User: How does a small helical binder grip a site made largely of loops, where greasy side chains lie among polar and acidic ones? My target is a bacteriocin from Streptococcus equi.

Target sequence: MKYKGIFKASLGIASLSLMALVGQGVIGAADYGGWSEETGYYTSVKAFNASHQAVGSHTPKALLGVPRHTGRKEQSNLLLRAHGWTTWVGVRHYTRARMTSYLSENNVYTDSGRVWGVGGTEAISPWYNTLHPENGAMARTYYGR

Starting binder, 63 residues: NELPQYSPEQIESAYVRQIERFRRALASGTLPPGRRKFFEMVRERLLAARARNARIIAREAAQ

Expert: It has to cover nonpolar surface without leaving polar groups stranded away from water. Every structure and binding effect discussed here is computed, not measured. Each mutant is made from, and compared with, the best design so far, called the template.

User: True or false: P4L/Y6F/R21F/I57N would cost the binder some binding.

Expert: False; it is predicted to gain binding, and becomes the template. In the binder's opening loop, Y6 touched target L78 and L131; in the shifted pose, F6 also reaches N77, L79 and N129. On helix 1, F21 keeps the arginine's contact with target L103 and adds N135. L4 only grazes the target, and position 57 has no lasting contact. Shedding a hydroxyl and a charge plausibly suits these leucine patches, though no single change can take the credit.

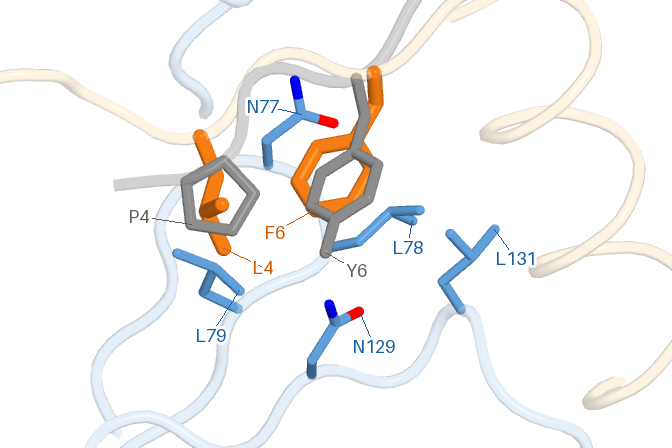
Y6F and P4L near target N77, L78, L79, N129 and L131, with the old binder laid onto the new pose, old side chains gray, new ones orange and target residues blue. The close-ups each come from a single predicted structure, whose polar contacts are dashed; some don't hold up in repeat predictions, and the text doesn't count them.

User: Should F21K/T30S/R52E/E60R be considered a downgrade?

Expert: Yes, a large predicted downgrade, with no reliable bound arrangement. Of these positions, only F21 holds steady contacts in the template, against target L103 and N135. Putting a charged lysine on that leucine is the likeliest problem.

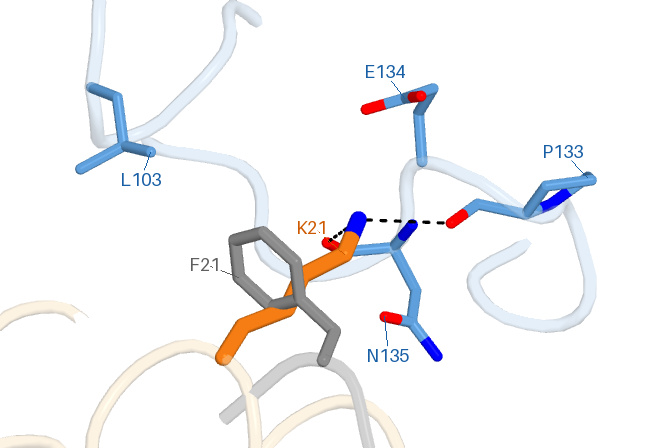
F21K beside target L103, P133, E134 and N135.

User: Judge Q10E: does binding drop?

Expert: No, predicted binding holds steady, and the template keeps Q10. Glutamine and glutamate both rest against target L131 from helix 1, suggesting that their shared shape matters more here than charge.

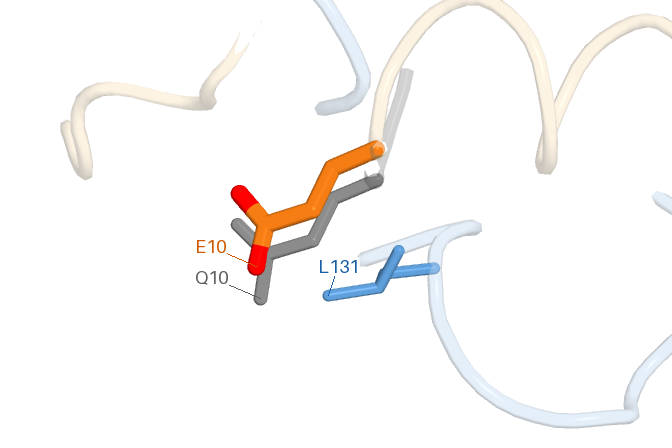
Q10E beside target L131.

User: I need a binder at least as good as the template. Does L3E/Q18L clear that bar?

Expert: No, it is predicted to fall far short. Q18 on helix 1 lies against target G136, which leucine only brushes. The binder shifts, and its Q10 loses target L131. Position 3 has no steady contact either way, so I suspect the lost amide, although the added charge could contribute.

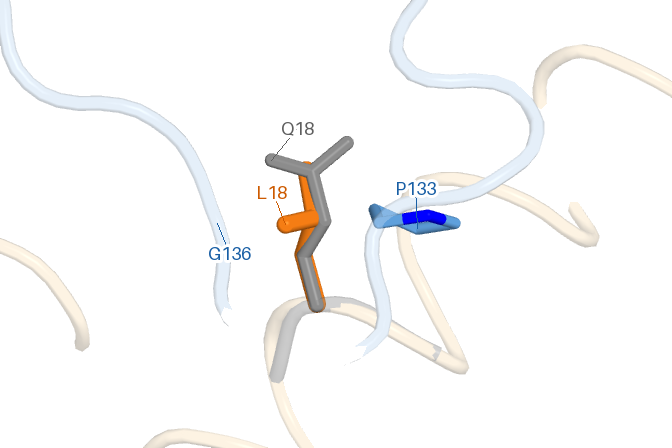
Q18L near target P133 and G136, with the old binder laid onto the new pose.

User: Briefly: L3E/Q10M/Q18L/R52E and binding?

Expert: It impairs predicted binding. M10 only skims target L131, and L18 skims N135 and G136. As the pose moves, binder F6, I11 and V42 lose target L79, L78 and Y102, respectively. Looser packing fits the decline, but does not explain why it is milder than with L3E/Q18L alone.

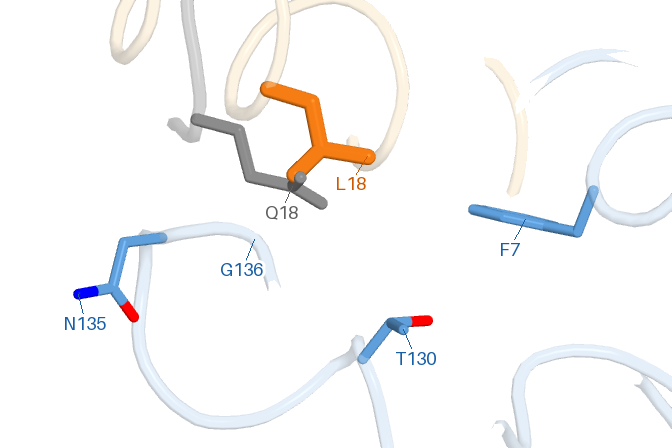
Q18L with target F7, T130, N135 and G136.

User: Does I11L/R17S/V42M/E60W bind more tightly than the template?

Expert: No; modelled binding is much weaker, and the binder's placement becomes uncertain. In the template, R17 on helix 1 hydrogen-bonds to the backbone of target L131, a reach serine probably cannot match. I11 and V42 sit against target L78 and Y102, so reshaping them may also hurt.

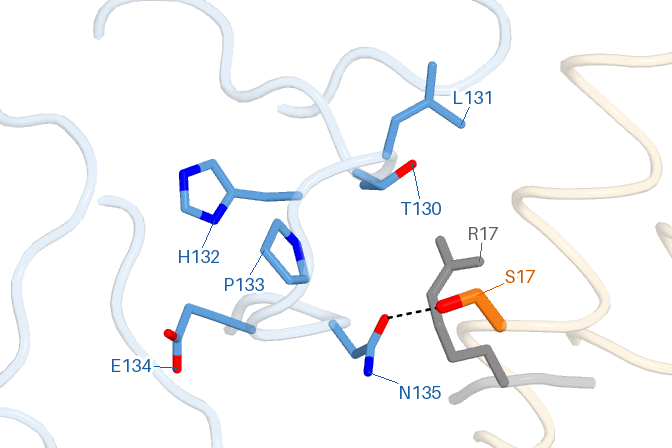
R17S beside the target loop from T130 to N135.

User: True or false: F38V would cost some binding.

Expert: True, much of the predicted binding is lost, and no convincing complex forms. F38 on helix 2 lies against target E37, E38, Y102 and M138. This lone change shows that the position matters, presumably because a short, branched valine cannot cover what the broad ring does.

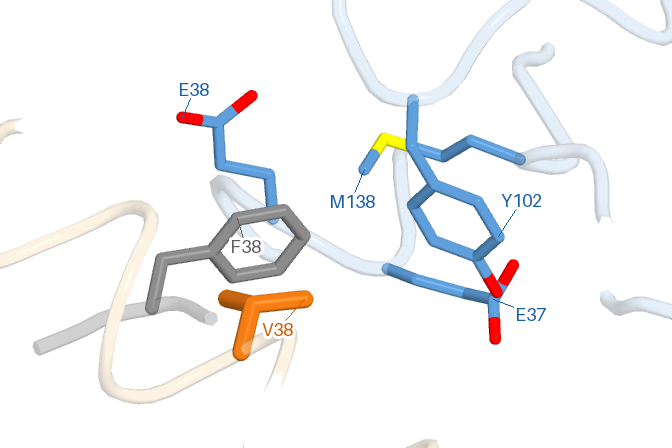
F38V among target E37, E38, Y102 and M138.

User: Is the L4Q/F6L mutant a downgrade?

Expert: Yes, a severe one in the predictions, leaving no dependable pose. L4 makes only glancing contact, whereas F6 nestles among target N77, L78, L79, N129 and L131. Leucine is still greasy, so the ring's size and flatness may be what counts, though L4Q could share the blame.

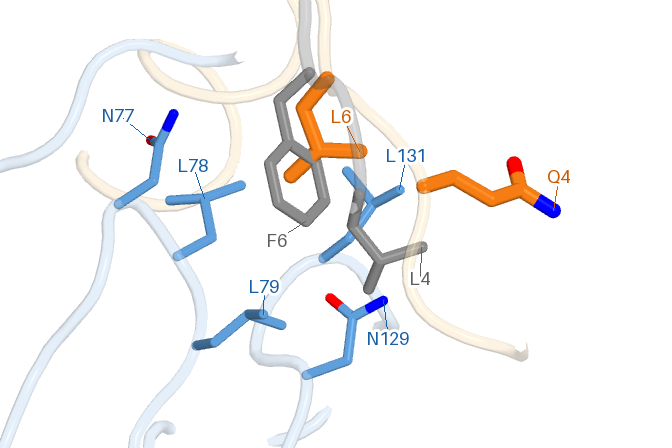
F6L and L4Q near target N77, L78, L79, N129 and L131, with the mutant laid onto the template's pose.

User: Judge L4P/R17E/F38Q/R52E: does binding drop?

Expert: Yes, computed binding drops sharply, with no settled placement. The mutant trades the F38 ring for a polar amide. It also replaces R17 with glutamate, which cannot donate a hydrogen bond to the backbone of target L131. Either loss might be enough.

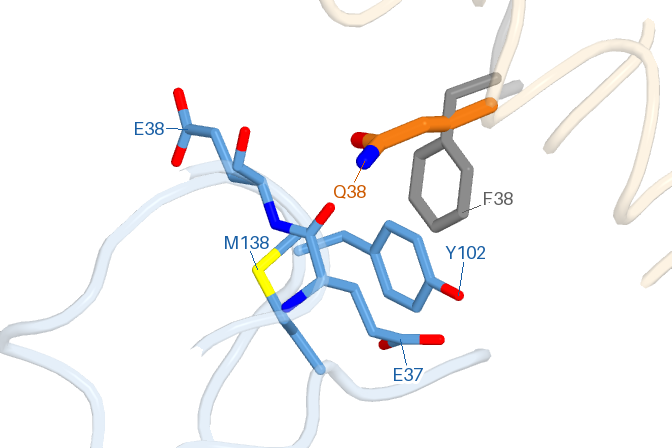
F38Q among target E37, E38, Y102 and M138.

User: I need at least the template's binding. Does R52L deliver?

Expert: Yes, it is predicted to surpass the template, and replaces it. Neither residue at this helix 2 position touches the target steadily, but the pose shifts and binder R17 gains packing against target H132. The benefit seems indirect; contacts at position 52 do not explain it.

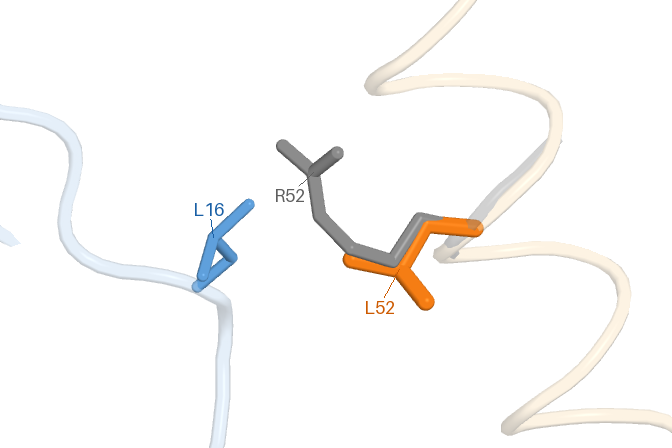
R52L with target L16, the old binder laid onto the new pose.

User: Briefly: P8D/R17E/F38W/L52E and binding?

Expert: It greatly impairs predicted binding, and no clear pose emerges. R17 bonds to the backbone of target L131 and lies along H132 and E134, where glutamate would bring acid next to acid. Tryptophan may also be too bulky for the space F38 fills. Positions 8 and 52 have no steady contacts to lose.

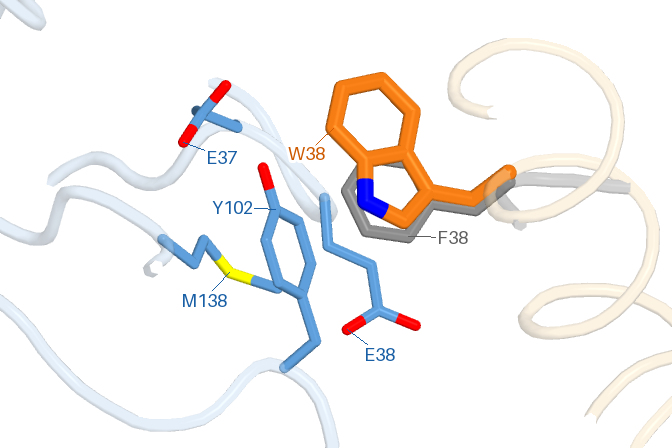
F38W near target E37, E38, Y102 and M138, with the mutant laid onto the template's pose.

User: Does F21P/E60D bind the target more tightly?

Expert: No; binding is expected to be far weaker, without a trustworthy pose. F21 covers target L103, E134 and N135, while E60 makes no lasting contact. Proline removes the aromatic ring and a backbone hydrogen-bond donor, so it probably disturbs both the packing and helix 1.

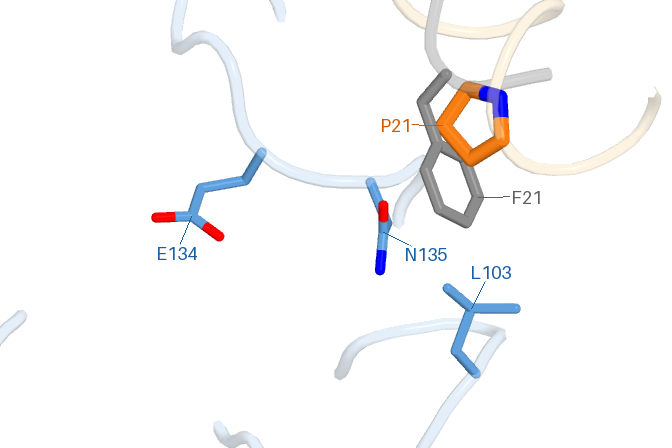
F21P beside target L103, E134 and N135.

User: True or false: R24P/R35K/L52I/E60D would cost some binding.

Expert: True, the predicted loss is large, and the complex is no longer well defined. Binder R24 forms a salt bridge with target E134. Binder R35 pairs with target E38 and hydrogen-bonds to the backbone of Y102 and L103. Lysine keeps the charge but lacks arginine's spread of donors, while proline loses a bridge and may bend helix 1. Their effects cannot be separated here.

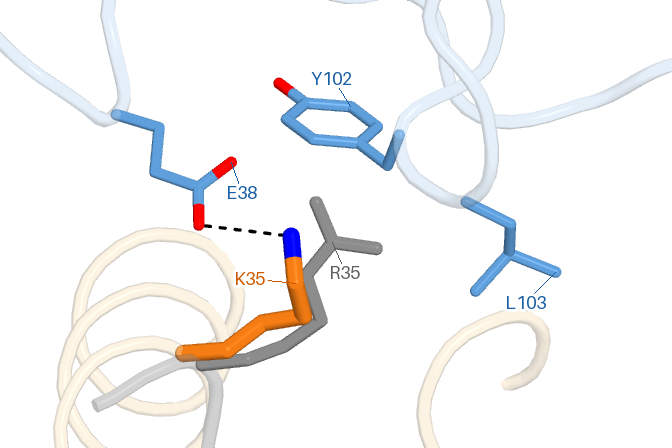
R35K beside target E38, Y102 and L103.

User: Would A14L/F39I count as a downgrade?

Expert: Yes, a steep computed downgrade, with no secure placement. A14 on helix 1 sits against target L78, and F39 on helix 2 against Y102 and L103. Leucine may crowd a close fit, while isoleucine may leave a gap where the ring was.

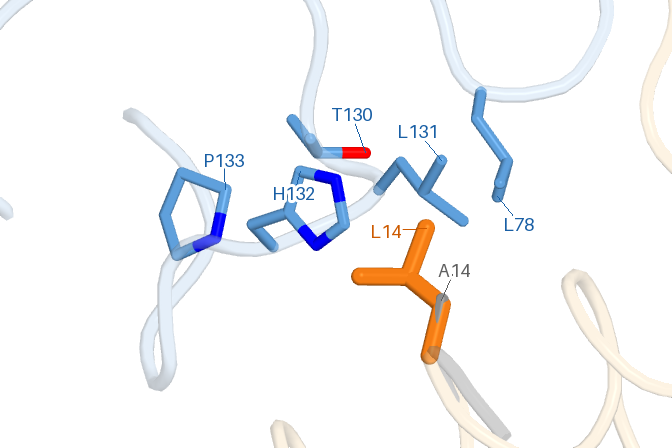
A14L near target L78 and T130 to P133, with the mutant laid onto the template's pose.

User: Judge R24H: does binding drop?

Expert: Yes, it is predicted to drop. The salt bridge to target E134 disappears, and histidine finds no steady partner. The pose shifts, with binder R17 trading packing on target H132 for N135. Histidine, shorter and mostly neutral, seems a poor match for that glutamate.

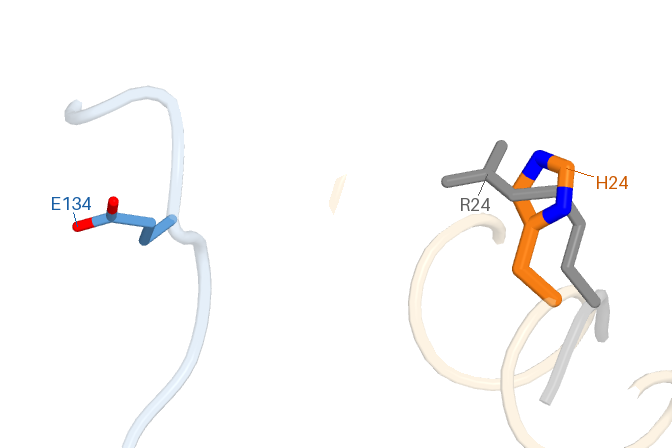
R24H with target E134.

User: The template is my minimum. Does L4E/Q5M/F6Y/F38W meet it?

Expert: No, it falls far short in the predictions and has no reliable pose. L4 and Q5 lack steady contacts in this template, but both phenylalanines are well surrounded. Tyrosine returns a hydroxyl to the patch around target L78, L79 and L131, and tryptophan adds bulk by Y102 and M138. Keeping both positions aromatic apparently offers no guarantee.

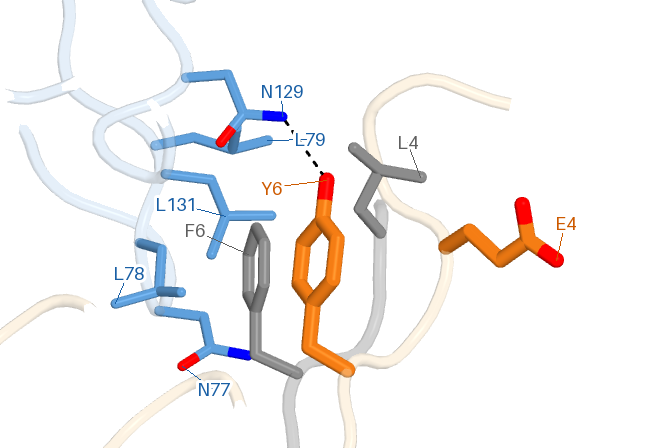
F6Y and L4E near target N77, L78, L79, N129 and L131.

User: Briefly: L52V/N57I and binding?

Expert: It improves predicted binding, and this mutant becomes the template. Neither helix 2 position holds a steady target contact before or after, although binder Y15 gains a hydrogen bond to target Q75. The changes may adjust how the helices sit together, but the contacts leave the cause open.

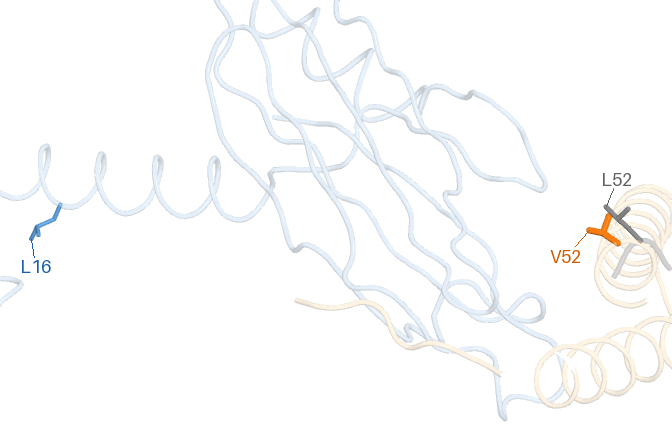
L52V with target L16.

User: Does R17T/F38M bind more tightly than that template?

Expert: No; predicted binding is far weaker, with no definite pose. R17 now hydrogen-bonds to the backbone of target L131, H132 and P133, a span threonine is unlikely to cover. Flexible methionine may also be a poor substitute for the flat F38 ring against target Y102 and M138.

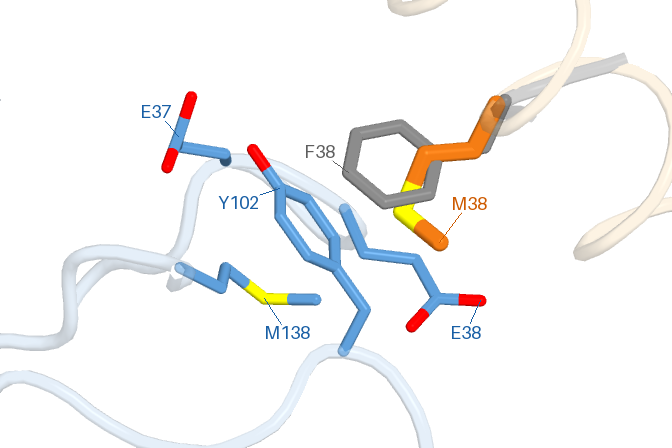
F38M near target E37, E38, Y102 and M138, with the mutant laid onto the template's pose.

User: True or false: L4F/A14E would cost some binding.

Expert: True, modelled binding falls heavily, and the binder finds no convincing seat. L4 rests on target L79, and A14 fits against L78 and L131. Glutamate would push bulk and charge against those two leucines. Both mutants that enlarge A14 fare badly, which suggests limited room, though each carries a second change.

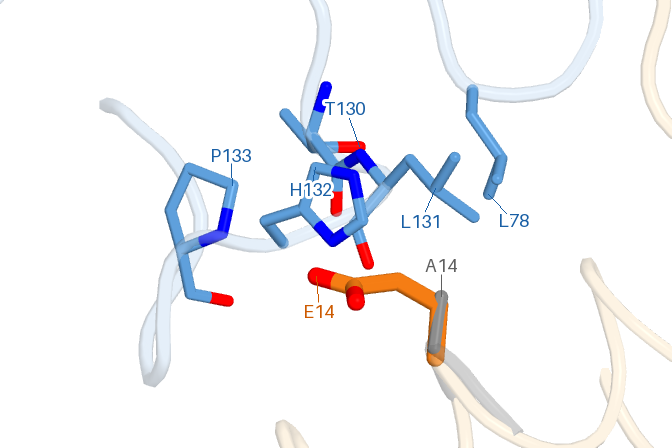
A14E near target L78 and T130 to P133, with the mutant laid onto the template's pose.

User: Which design comes out best overall?

Expert: The L52V/N57I mutant, which is predicted to bind far better than the start and has a confidently modelled interface. Its net changes are P4L/Y6F/R21F/R52V, since position 57 returns to isoleucine.

Final sequence: NELLQFSPEQIESAYVRQIEFFRRALASGTLPPGRRKFFEMVRERLLAARAVNARIIAREAAQ

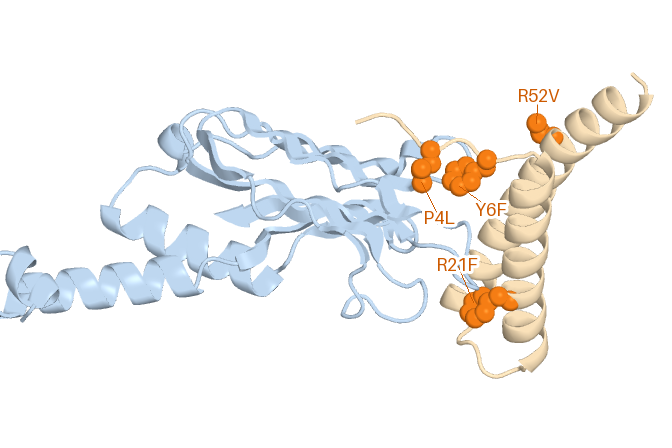
The whole final complex, with the target pale blue, the binder pale orange and side chains that differ from the start as orange spheres.

User: So what does this target want from a binder?

Expert: The predictions favor nonpolar cover on two patches. Around target L78, L79 and L131, that means phenylalanine at binder position 6, supported by L3, L4, I11 and a small A14. Around target Y102, L103 and M138, it means binder F21, F22, F38 and F39, with the most direct evidence for F38.

They also favor long, positive side chains for the polar surroundings: binder R17 for the target backbone from L131 to P133, R24 for target E134, and R35 for target E38. Binder Q18 appears best left polar, while position 10 accepts glutamine or glutamate. At position 52, leucine or valine features in the better designs despite making no steady contact.

The changes to avoid, on these predictions, are resizing the interface phenylalanines or making them polar, enlarging A14, shortening or reversing the charge of the interface arginines, and putting proline within helix 1. Apart from F38V and R24H, those warnings rest on mutants with several changes at once.